Reading an antibody interface with a PqqD family protein

The starting design is an antibody Fv that sits against a PqqD family protein from Lactobacillus, using loops from both its heavy (VH) and light (VL) domains. Every structure and outcome here is a computer prediction, untested by experiment.

Target sequence: MNFNSKLIKNPMYKIRSFNDQKYLFSSTKAYKINQTAAFVWDELSKSPTYDKLYTALIEEYKNTDQKILRDDLEALINTYIKIGAVMALGD

Starting design: VH: QVQLVQSGAEVKKPGASVKVSCKASGYTFTNYFMGWFRQAPGQGLEWIGDIDPEDGDTNYNEIFKGKATMTADTSTNTAYMELSSLRSEDTAVYYCSRRKYGITFKYWGQGTLVTVSS VL: DIQMTQRPDSLSASVGDRVTMSCKSSQSLRVSGENVNLLTWYQQKPGQPPKLLIYWASRRASGVPDRFSGSGSGTDFTFTISSLQPEDIATYYCQNTYTDITTFGQGTKVEIK

Folding the sequences together gives this model.
Amino acid sequence: MNFNSKLIKNPMYKIRSFNDQKYLFSSTKAYKINQTAAFVWDELSKSPTYDKLYTALIEEYKNTDQKILRDDLEALINTYIKIGAVMALGD
Amino acid sequence: QVQLVQSGAEVKKPGASVKVSCKASGYTFTNYFMGWFRQAPGQGLEWIGDIDPEDGDTNYNEIFKGKATMTADTSTNTAYMELSSLRSEDTAVYYCSRRKYGITFKYWGQGTLVTVSS
Amino acid sequence: DIQMTQRPDSLSASVGDRVTMSCKSSQSLRVSGENVNLLTWYQQKPGQPPKLLIYWASRRASGVPDRFSGSGSGTDFTFTISSLQPEDIATYYCQNTYTDITTFGQGTKVEIK
Repeated sequence: MNFNSKLIKNPMYKIRSFNDQKYLFSSTKAYKINQTAAFVWDELSKSPTYDKLYTALIEEYKNTDQKILRDDLEALINTYIKIGAVMALGD
Repeated sequence: QVQLVQSGAEVKKPGASVKVSCKASGYTFTNYFMGWFRQAPGQGLEWIGDIDPEDGDTNYNEIFKGKATMTADTSTNTAYMELSSLRSEDTAVYYCSRRKYGITFKYWGQGTLVTVSS
Repeated sequence: DIQMTQRPDSLSASVGDRVTMSCKSSQSLRVSGENVNLLTWYQQKPGQPPKLLIYWASRRASGVPDRFSGSGSGTDFTFTISSLQPEDIATYYCQNTYTDITTFGQGTKVEIK
């Protein structure tokens, strides 16, 4: 993961809730997401670098081991990139 | 090196089915969607759909729903696209291409000619 | 679906000429708040798969010669070959990559006089 890459949301993806479950919708698919994934999605509205996103995550989840948060964030962002929800701009 | 190697040309009669394969190498097969495209003789490119090899999830172009069926086999790193109820207008070159949003379709298979004739 | 319209359908030019062609989309391909447009240009020679030249409207893929460039924003895009070479005989396609449902223009065929 290039930590200096700017992360941009694909405008075709949106979050919706049904029956207390959050989903990330594209034009053709819905993906179940947890509260942490939804928090990260909201922070992506700022088009942050990975480092800025990580900083926001550790502030929100102060009671979780930082290594766990880093590994989970990297896995989440890689998934978002794979499904086309997020694009990484290299710098 | 990323490579996508497709199965050979096929000649079929109307009403038959054909299954085209696309063997991937040089990357982690489950990390990228595989797209499928059609190009009729002298025509432009059409997107058929794509498949996530990790879980088999698919997106189809509406005009190919019921016509094309995409599958993937992670044990052989091979994606498949099957066309049913072939008609003469299905005569085309069919391509696979690895899909990643943001750059989209850099790596392509060599194409598979499917000819449908009486 | 986003419709992609290319002009001209074909053109003929001499070696060394500057060649331009246009691609118009039925909807904006611009990522809101960013200078990113999700439009791709390909070169396709007879009997070959498409070759990626330009992504995000203006970024050259690795190994693509400097004479190939792309520009434009929103719905109006231009592809340019600054000095046409004999090996540039091909059909050029634009592609919308804004949605999961990707669509191509009909192509612009480039020939040498």

Binder residues carry the label VH or VL, and unlabelled residues belong to the target. Numbering runs sequentially along each chain and follows no antibody scheme.

VH supplies most of the charge pairing. VH Asp52 and VH Glu54 form salt bridges with target Lys82, VH Asp57 pairs with Lys29, and VH Tyr101 rests on Ile83 and Gly84. VL covers more hydrophobic ground: VL Leu38 meets Met87, VL Trp56 meets Leu89, and VL Tyr98 lies over Pro11 and Met12. VL Asp100 hydrogen bonds to Ser26 and Thr28. This design is the first lead, and each mutant is made from the current lead, the best design so far.

Does predicted binding rise after VH Tyr32Trp and VL Leu38Ile?

Prediction: No, it stays about flat. Either aromatic ring at VH 32 only grazes target Lys82, and isoleucine at VL 38 rests on Met87 as leucine does. These conservative swaps add no contact, and neither is kept.

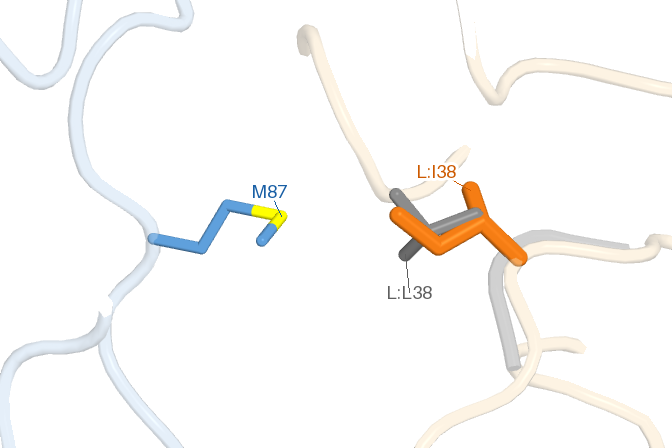
VL Leu38Ile beside target Met87, with the old side chain in gray, the new one in orange and the target in blue. Throughout, dashed lines are the polar contacts of just the one model drawn; the text counts only contacts that most of the models share.

Is the mutant with VH Asp57Tyr, VL Val31Tyr and VL Asp100Leu expected to bind more strongly than the current lead, or more weakly?

Prediction: More weakly, and it is dropped. It cannot be placed reliably on the target, so its contacts are unknown. The new side chains cannot reproduce the salt bridge from VH Asp57 to Lys29 or the hydrogen bonds from VL Asp100 to Ser26 and Thr28. Tyrosine also adds bulk where VL Val31 meets Pro11. Any of these could contribute.

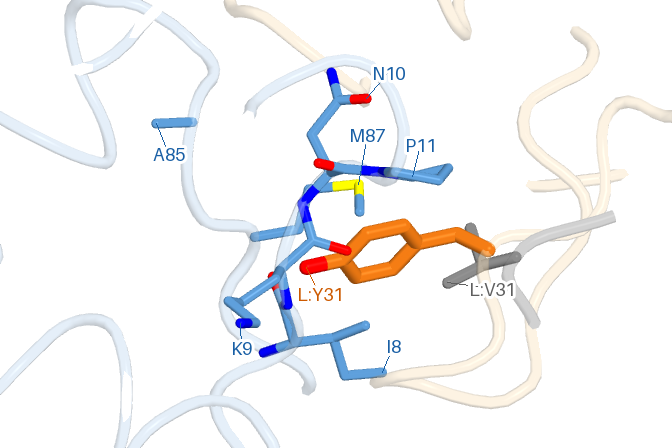
VL Val31Tyr laid onto the earlier design's pose, near target Ile8, Asn10, Pro11 and Met87.

Suppose VH Glu54His and VL Val36Thr are present. Is the Fv predicted to become a poorer binder?

Prediction: No, it is about as good as before. VH His54 gives up the salt bridge to Lys82, while VL Thr36 settles against Leu89. Elsewhere, VL Glu34 reaches Leu89 and the VL Tyr98 backbone bonds to Asn10, but VL Val31 leaves Pro11. Gains may offset losses, and the lead is unchanged.

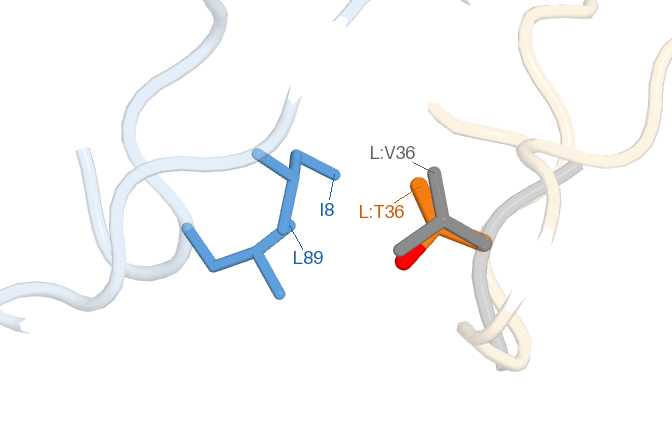
VL Val36Thr with target Ile8 and Leu89.

Is modelled binding impaired by VH Tyr32Trp and VH Gly102Val?

Prediction: No, it is preserved. VH Trp32 again skims Lys82, and valine gives VH 102 a side chain that leans on Met87. New hydrogen bonds reach Ser27 and the Ile83 backbone, but VH Tyr101 comes away from Ile83 and Gly84. The trade looks even, and neither mutation is kept.

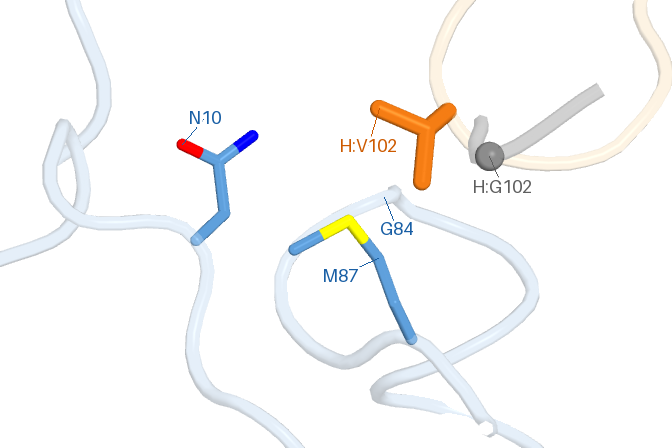
VH Gly102Val with target Asn10, Gly84 and Met87.

Do VH Tyr32Gln, VH Gly102Met and VL Arg59Val hurt predicted binding?

Prediction: No, it is essentially unchanged. The long, flexible VH Met102 reaches Asn10, Gly84, Val86 and Met87, while VL Val36 and VL Trp56 also close on Met87. VH 32 and VL 59 lose their faint contacts with Lys82 and Leu89, respectively. The added packing brings no clear net benefit, so the lead stays.

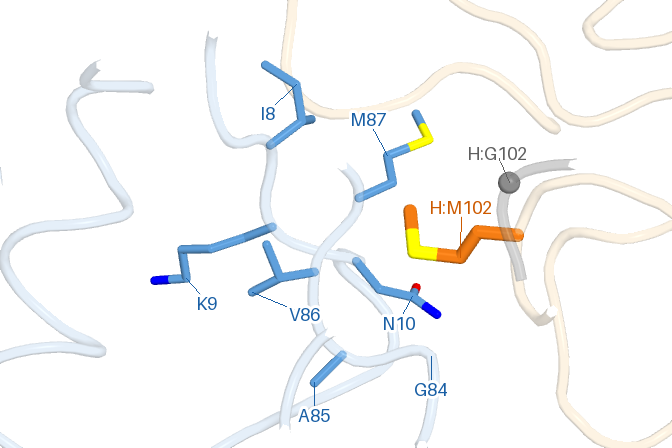
VH Gly102Met among target residues including Asn10, Gly84, Val86 and Met87.

Does computed binding rise after VH Tyr101Arg?

Prediction: No, it stays roughly level. Arginine covers Ile83 and Gly84 as tyrosine does and adds a hydrogen bond to the Ile83 backbone, while VL Asp100 gains one to Tyr13. Its long carbon stem seems able to stand in for the ring, but the mutation is not carried forward.

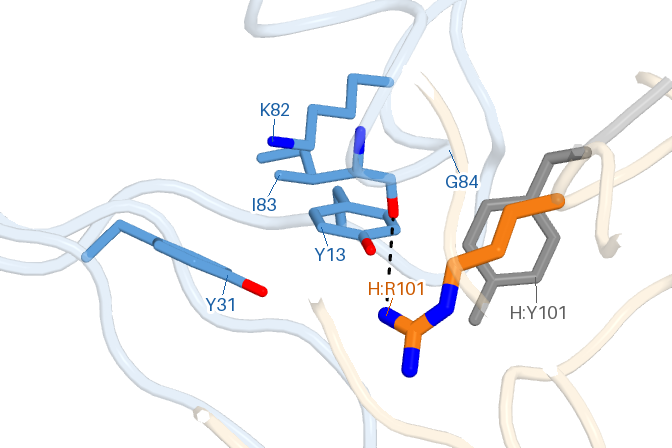
VH Tyr101Arg with target Tyr13, Tyr31, Lys82, Ile83 and Gly84.

Which better describes the VL Arg59Lys mutant: a stronger predicted binder than the current lead, or a weaker one?

Prediction: Neither; it binds about equivalently. Lysine keeps the positive charge but loses arginine's glancing contact with Leu89, and VL Tyr55 picks up a hydrogen bond to the Asp91 backbone. The position appears peripheral, and arginine stays.

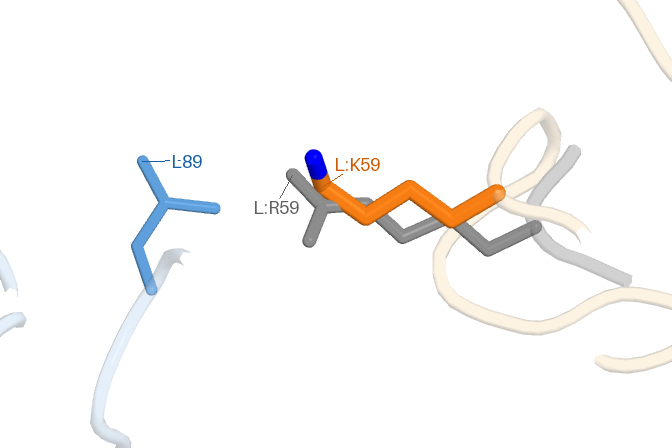
VL Arg59Lys with target Leu89.

Suppose VH Asn59Thr, VH Ile103Leu and VL Leu38Ile are present. Is a poorer binder expected?

Prediction: No, a better one, and it becomes the current lead. VH Asn59 hydrogen bonds to Thr28 and lies against Lys29, whereas threonine simply rests on Thr28. VH Leu103 reaches Met87, where isoleucine has no lasting contact, and VL Ile38 stays on Met87. VL Trp56 joins them there and VL Asp100 closes on Thr28, although VH Asp57 loses its packing against Lys29. Fuller coverage of the hydrophobic methionine may help, but no single mutation can take the credit.

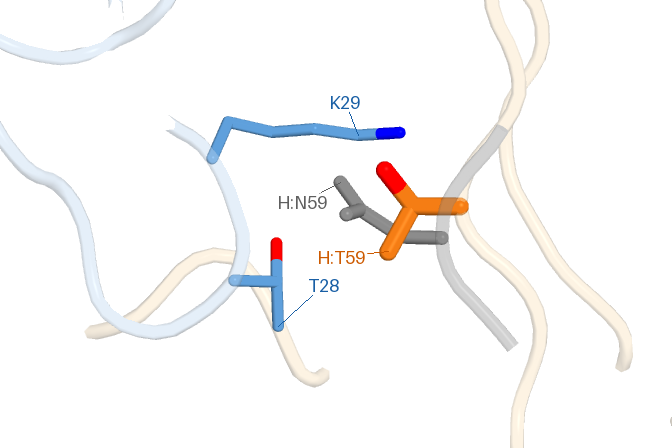
VH Asn59Thr with target Thr28 and Lys29.

Is predicted binding impaired by VH Asn31Asp, VH Arg99Ala and VL Thr99Asp?

Prediction: Yes, severely, and the mutant is discarded. No dependable binding pose emerges. In the lead, VH Asn31 brushes Lys82, VH Arg99 has no stable target contact, and VL Thr99 sits against Met12. A carboxylate may suit that methionine poorly, or the arginine may support its own loop. All three mutations also make the binder more negative, and these effects cannot be separated.

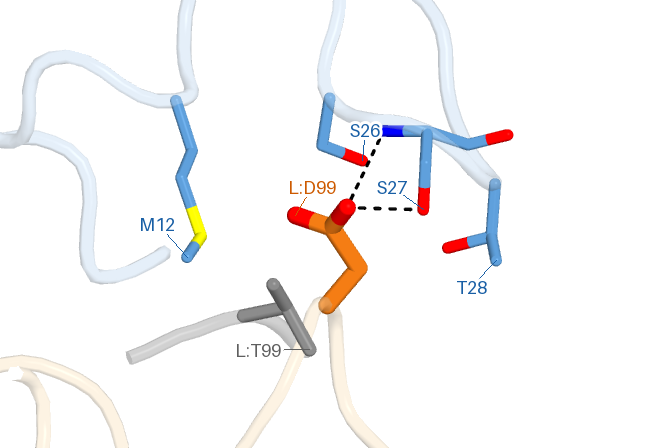
VL Thr99Asp with target Met12, Ser26, Ser27 and Thr28.

Do VH Asn31Gln and VH Arg99Tyr hurt modelled binding?

Prediction: Yes, they hurt it, and the lead stands. The pose is again uncertain, and the original residues touch the target too little to explain the loss. Both mutants that alter this pair fare worse, which suggests that one or both help shape the binding loops.

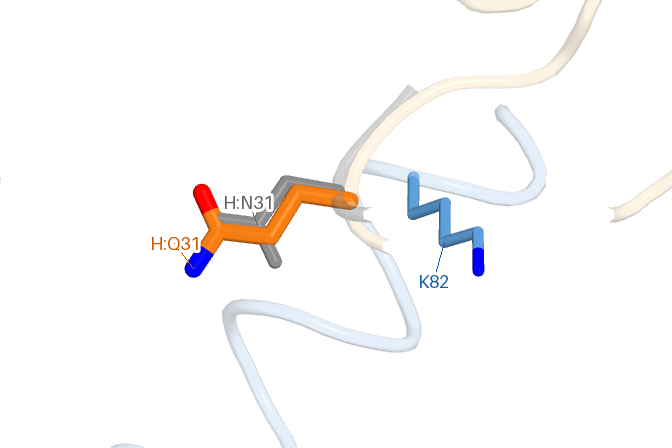
VH Asn31Gln with target Lys82.

Does predicted binding rise after VL Tyr98Leu?

Prediction: Yes, it rises sharply, making this the current lead. Leucine keeps the backbone hydrogen bond to Asn10 and the packing against Pro11 and Met12. The gains appear elsewhere: VH Leu103 meets Gly84, VL Val36 meets Leu89, and VL Trp56 meets Ala88. Made alone, this mutation earns the credit. The smaller hydrophobic side chain may let the whole Fv seat more closely.

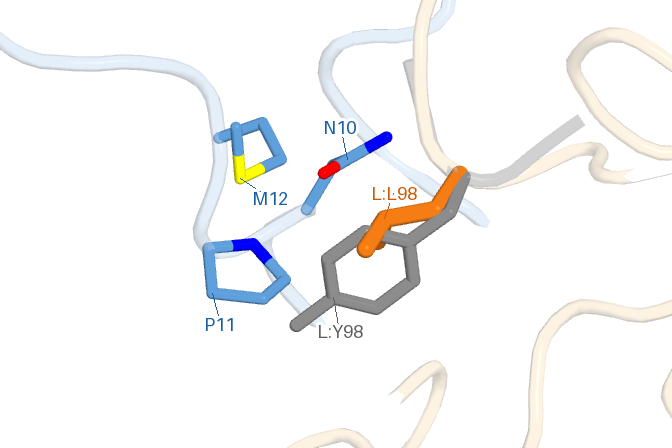
VL Tyr98Leu with target Asn10, Pro11 and Met12.

Is the mutant with VH Leu103Ile, VL Ile38Tyr and VL Thr99Tyr a stronger or a weaker predicted binder than the current lead?

Prediction: A much weaker one, and it is dropped. VH Ile103 leaves Gly84 and only grazes Asp91. The tyrosines at VL 38 and VL 99 still meet Met87 and Met12, respectively, but are far bulkier than the residues they replace. Lost packing, crowding or both could be responsible.

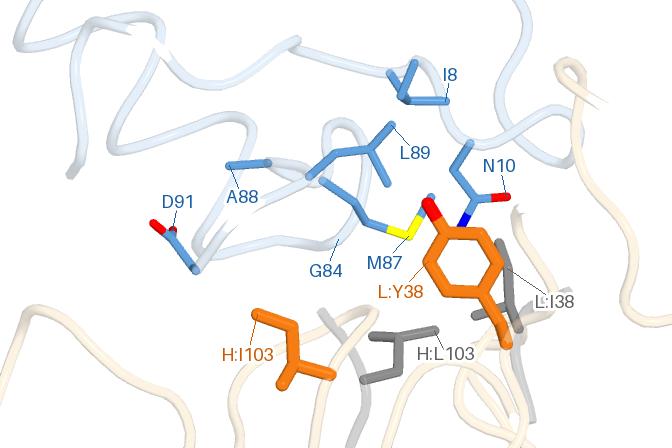
VL Ile38Tyr and VH Leu103Ile with target residues including Gly84, Met87 and Asp91.

Suppose VL Arg59Ile is present. Does the Fv become a poorer binder in the computation?

Prediction: No, it is about as good as before. In the current lead the arginine lies against Leu89, and isoleucine makes no lasting contact. That interaction therefore seems dispensable, but removing it gains nothing and the lead is retained.

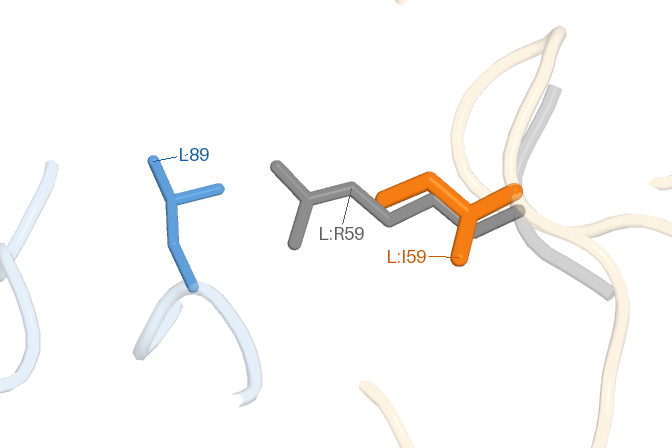
VL Arg59Ile with target Leu89.

Is modelled binding impaired by VH Lys106Ala and VL Ile38Leu?

Prediction: Not at all; it is greatly enhanced, and both mutations enter the current lead. The restored VL Leu38 rests on Met87 as isoleucine does, and neither residue at VH 106 holds a target contact. VL Asp100 gains a hydrogen bond to the Ser27 backbone, but the contacts hardly explain so large a change. Since the earlier mutant pairing VL Leu38Ile with VH Tyr32Trp is neutral, removing the lysine may matter, through charge or loop shape. No mutant isolates it.

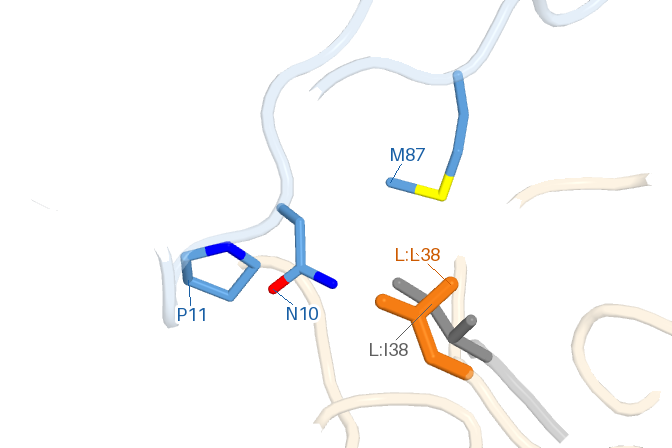
VL Ile38Leu with target Asn10, Pro11 and Met87.

Does VH Leu103Val hurt predicted binding?

Prediction: Yes, it hurts badly, so leucine stays. Valine loses Gly84 and finds no other steady partner. VH Tyr101 returns to Ile83 and Gly84, but VH Thr59 loses its hydrogen bond to Lys29, VL Val36 leaves Ile8, and VL Trp56 leaves Met87. Valine and isoleucine both branch next to the backbone, so leucine's more distant branch probably provides the reach and shape this site needs.

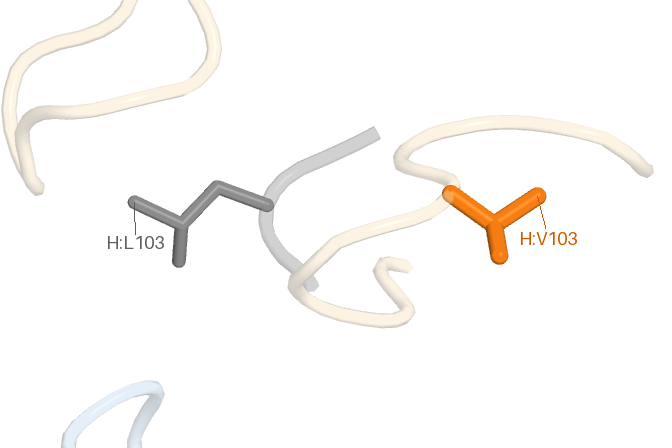
VH Leu103Val, with the old binder laid onto the new pose.

Does computed binding rise after VL Leu98Tyr and VL Asp100Gly?

Prediction: No, it falls steeply, and neither mutation is kept. VL Tyr98 makes the same contacts as leucine but reverses an earlier large gain. VL Gly100 keeps only a backbone hydrogen bond to Ser27, giving up aspartate's hold on Ser26 and Thr28. Contacts from VH Thr59 to Lys29, VH Leu103 to Gly84 and VL Ile101 to Ser27 also disappear. Both mutations plausibly contribute.

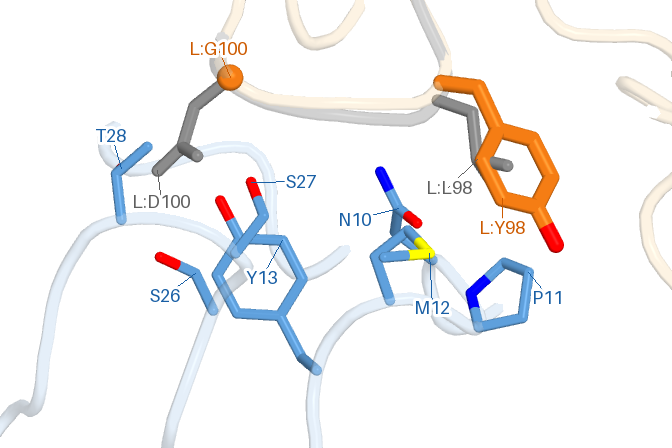
VL Leu98Tyr and VL Asp100Gly with target Asn10 to Tyr13 and Ser26 to Thr28.

Which better describes the mutant with VH Gly102Thr, VL Arg30Leu and VL Leu38Ile: a stronger predicted binder than the current lead, or a weaker one?

Prediction: A weaker one, and it is set aside. VL 30 still skims Pro11 and VL 38 still meets Met87, while VH Thr102 reaches Leu89 and Gly90. VH Asp52 and VH Arg99 gain contacts around Lys82, but VH Thr59 loses Thr28 and Lys29, and VH Leu103 loses Gly84. This suggests an unfavorable shift of VH, though it cannot be pinned on one mutation.

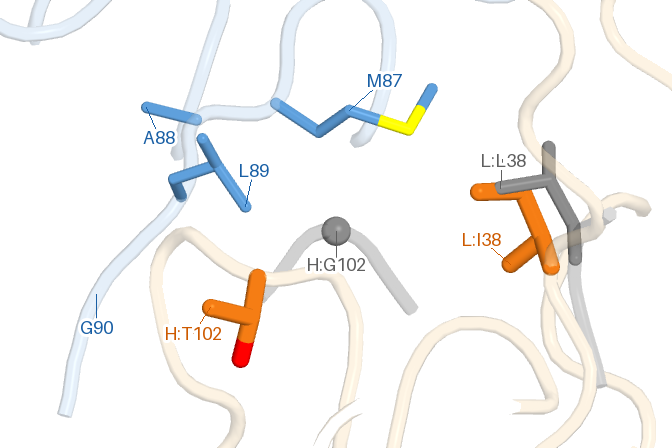
VH Gly102Thr and VL Leu38Ile near target Met87 to Gly90, with the old binder laid onto the new pose.

The best design overall carries VH Asn59Thr, VH Ile103Leu, VH Lys106Ala and VL Tyr98Leu, with VL 38 back at its original leucine. It is predicted to bind far better than the starting design, and its interface is modelled with confidence.

Final design: VH: QVQLVQSGAEVKKPGASVKVSCKASGYTFTNYFMGWFRQAPGQGLEWIGDIDPEDGDTTYNEIFKGKATMTADTSTNTAYMELSSLRSEDTAVYYCSRRKYGLTFAYWGQGTLVTVSS VL: DIQMTQRPDSLSASVGDRVTMSCKSSQSLRVSGENVNLLTWYQQKPGQPPKLLIYWASRRASGVPDRFSGSGSGTDFTFTISSLQPEDIATYYCQNTLTDITTFGQGTKVEIK

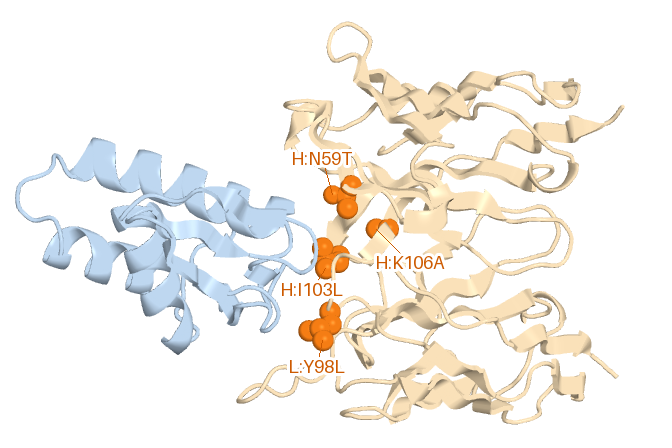
The whole final complex, with the target in pale blue, the binder in pale orange and the side chains that differ from the start as orange spheres.

For this target, the predictions favor well-fitted hydrophobic side chains of moderate size. The clearest cases, each tested by a single mutation, are leucine at VL 98 over target Pro11 and Met12, and leucine at VH 103 against Gly84. VL Val36, VL Leu38 and VL Trp56 cover the patch formed by Ile8, Met87 and Leu89. Threonine at VH 59 and alanine at VH 106 belong to improved mutants, although their separate effects are unknown.

Around that packing, the favored design meets target lysines with acids: VH Asp52 and VH Glu54 at Lys82, VH Asp57 at Lys29, and VL Glu34 at Lys6. VL Asp100 hydrogen bonds to the loop from Ser26 to Thr28. The substitutions tried at VH 32, VH 54, VH 101 and VL 59 are tolerated, and extra contacts from VH 102 bring no predicted gain.

The predictions argue against valine or isoleucine at VH 103 and tyrosine at VL 98. Less firmly, because the evidence comes from combined mutations, they also discourage removing VH Asp57 or VL Asp100, replacing VH Asn31 and VH Arg99 together, placing tyrosine at VL 31, VL 38 or VL 99, and setting an acid against target Met12.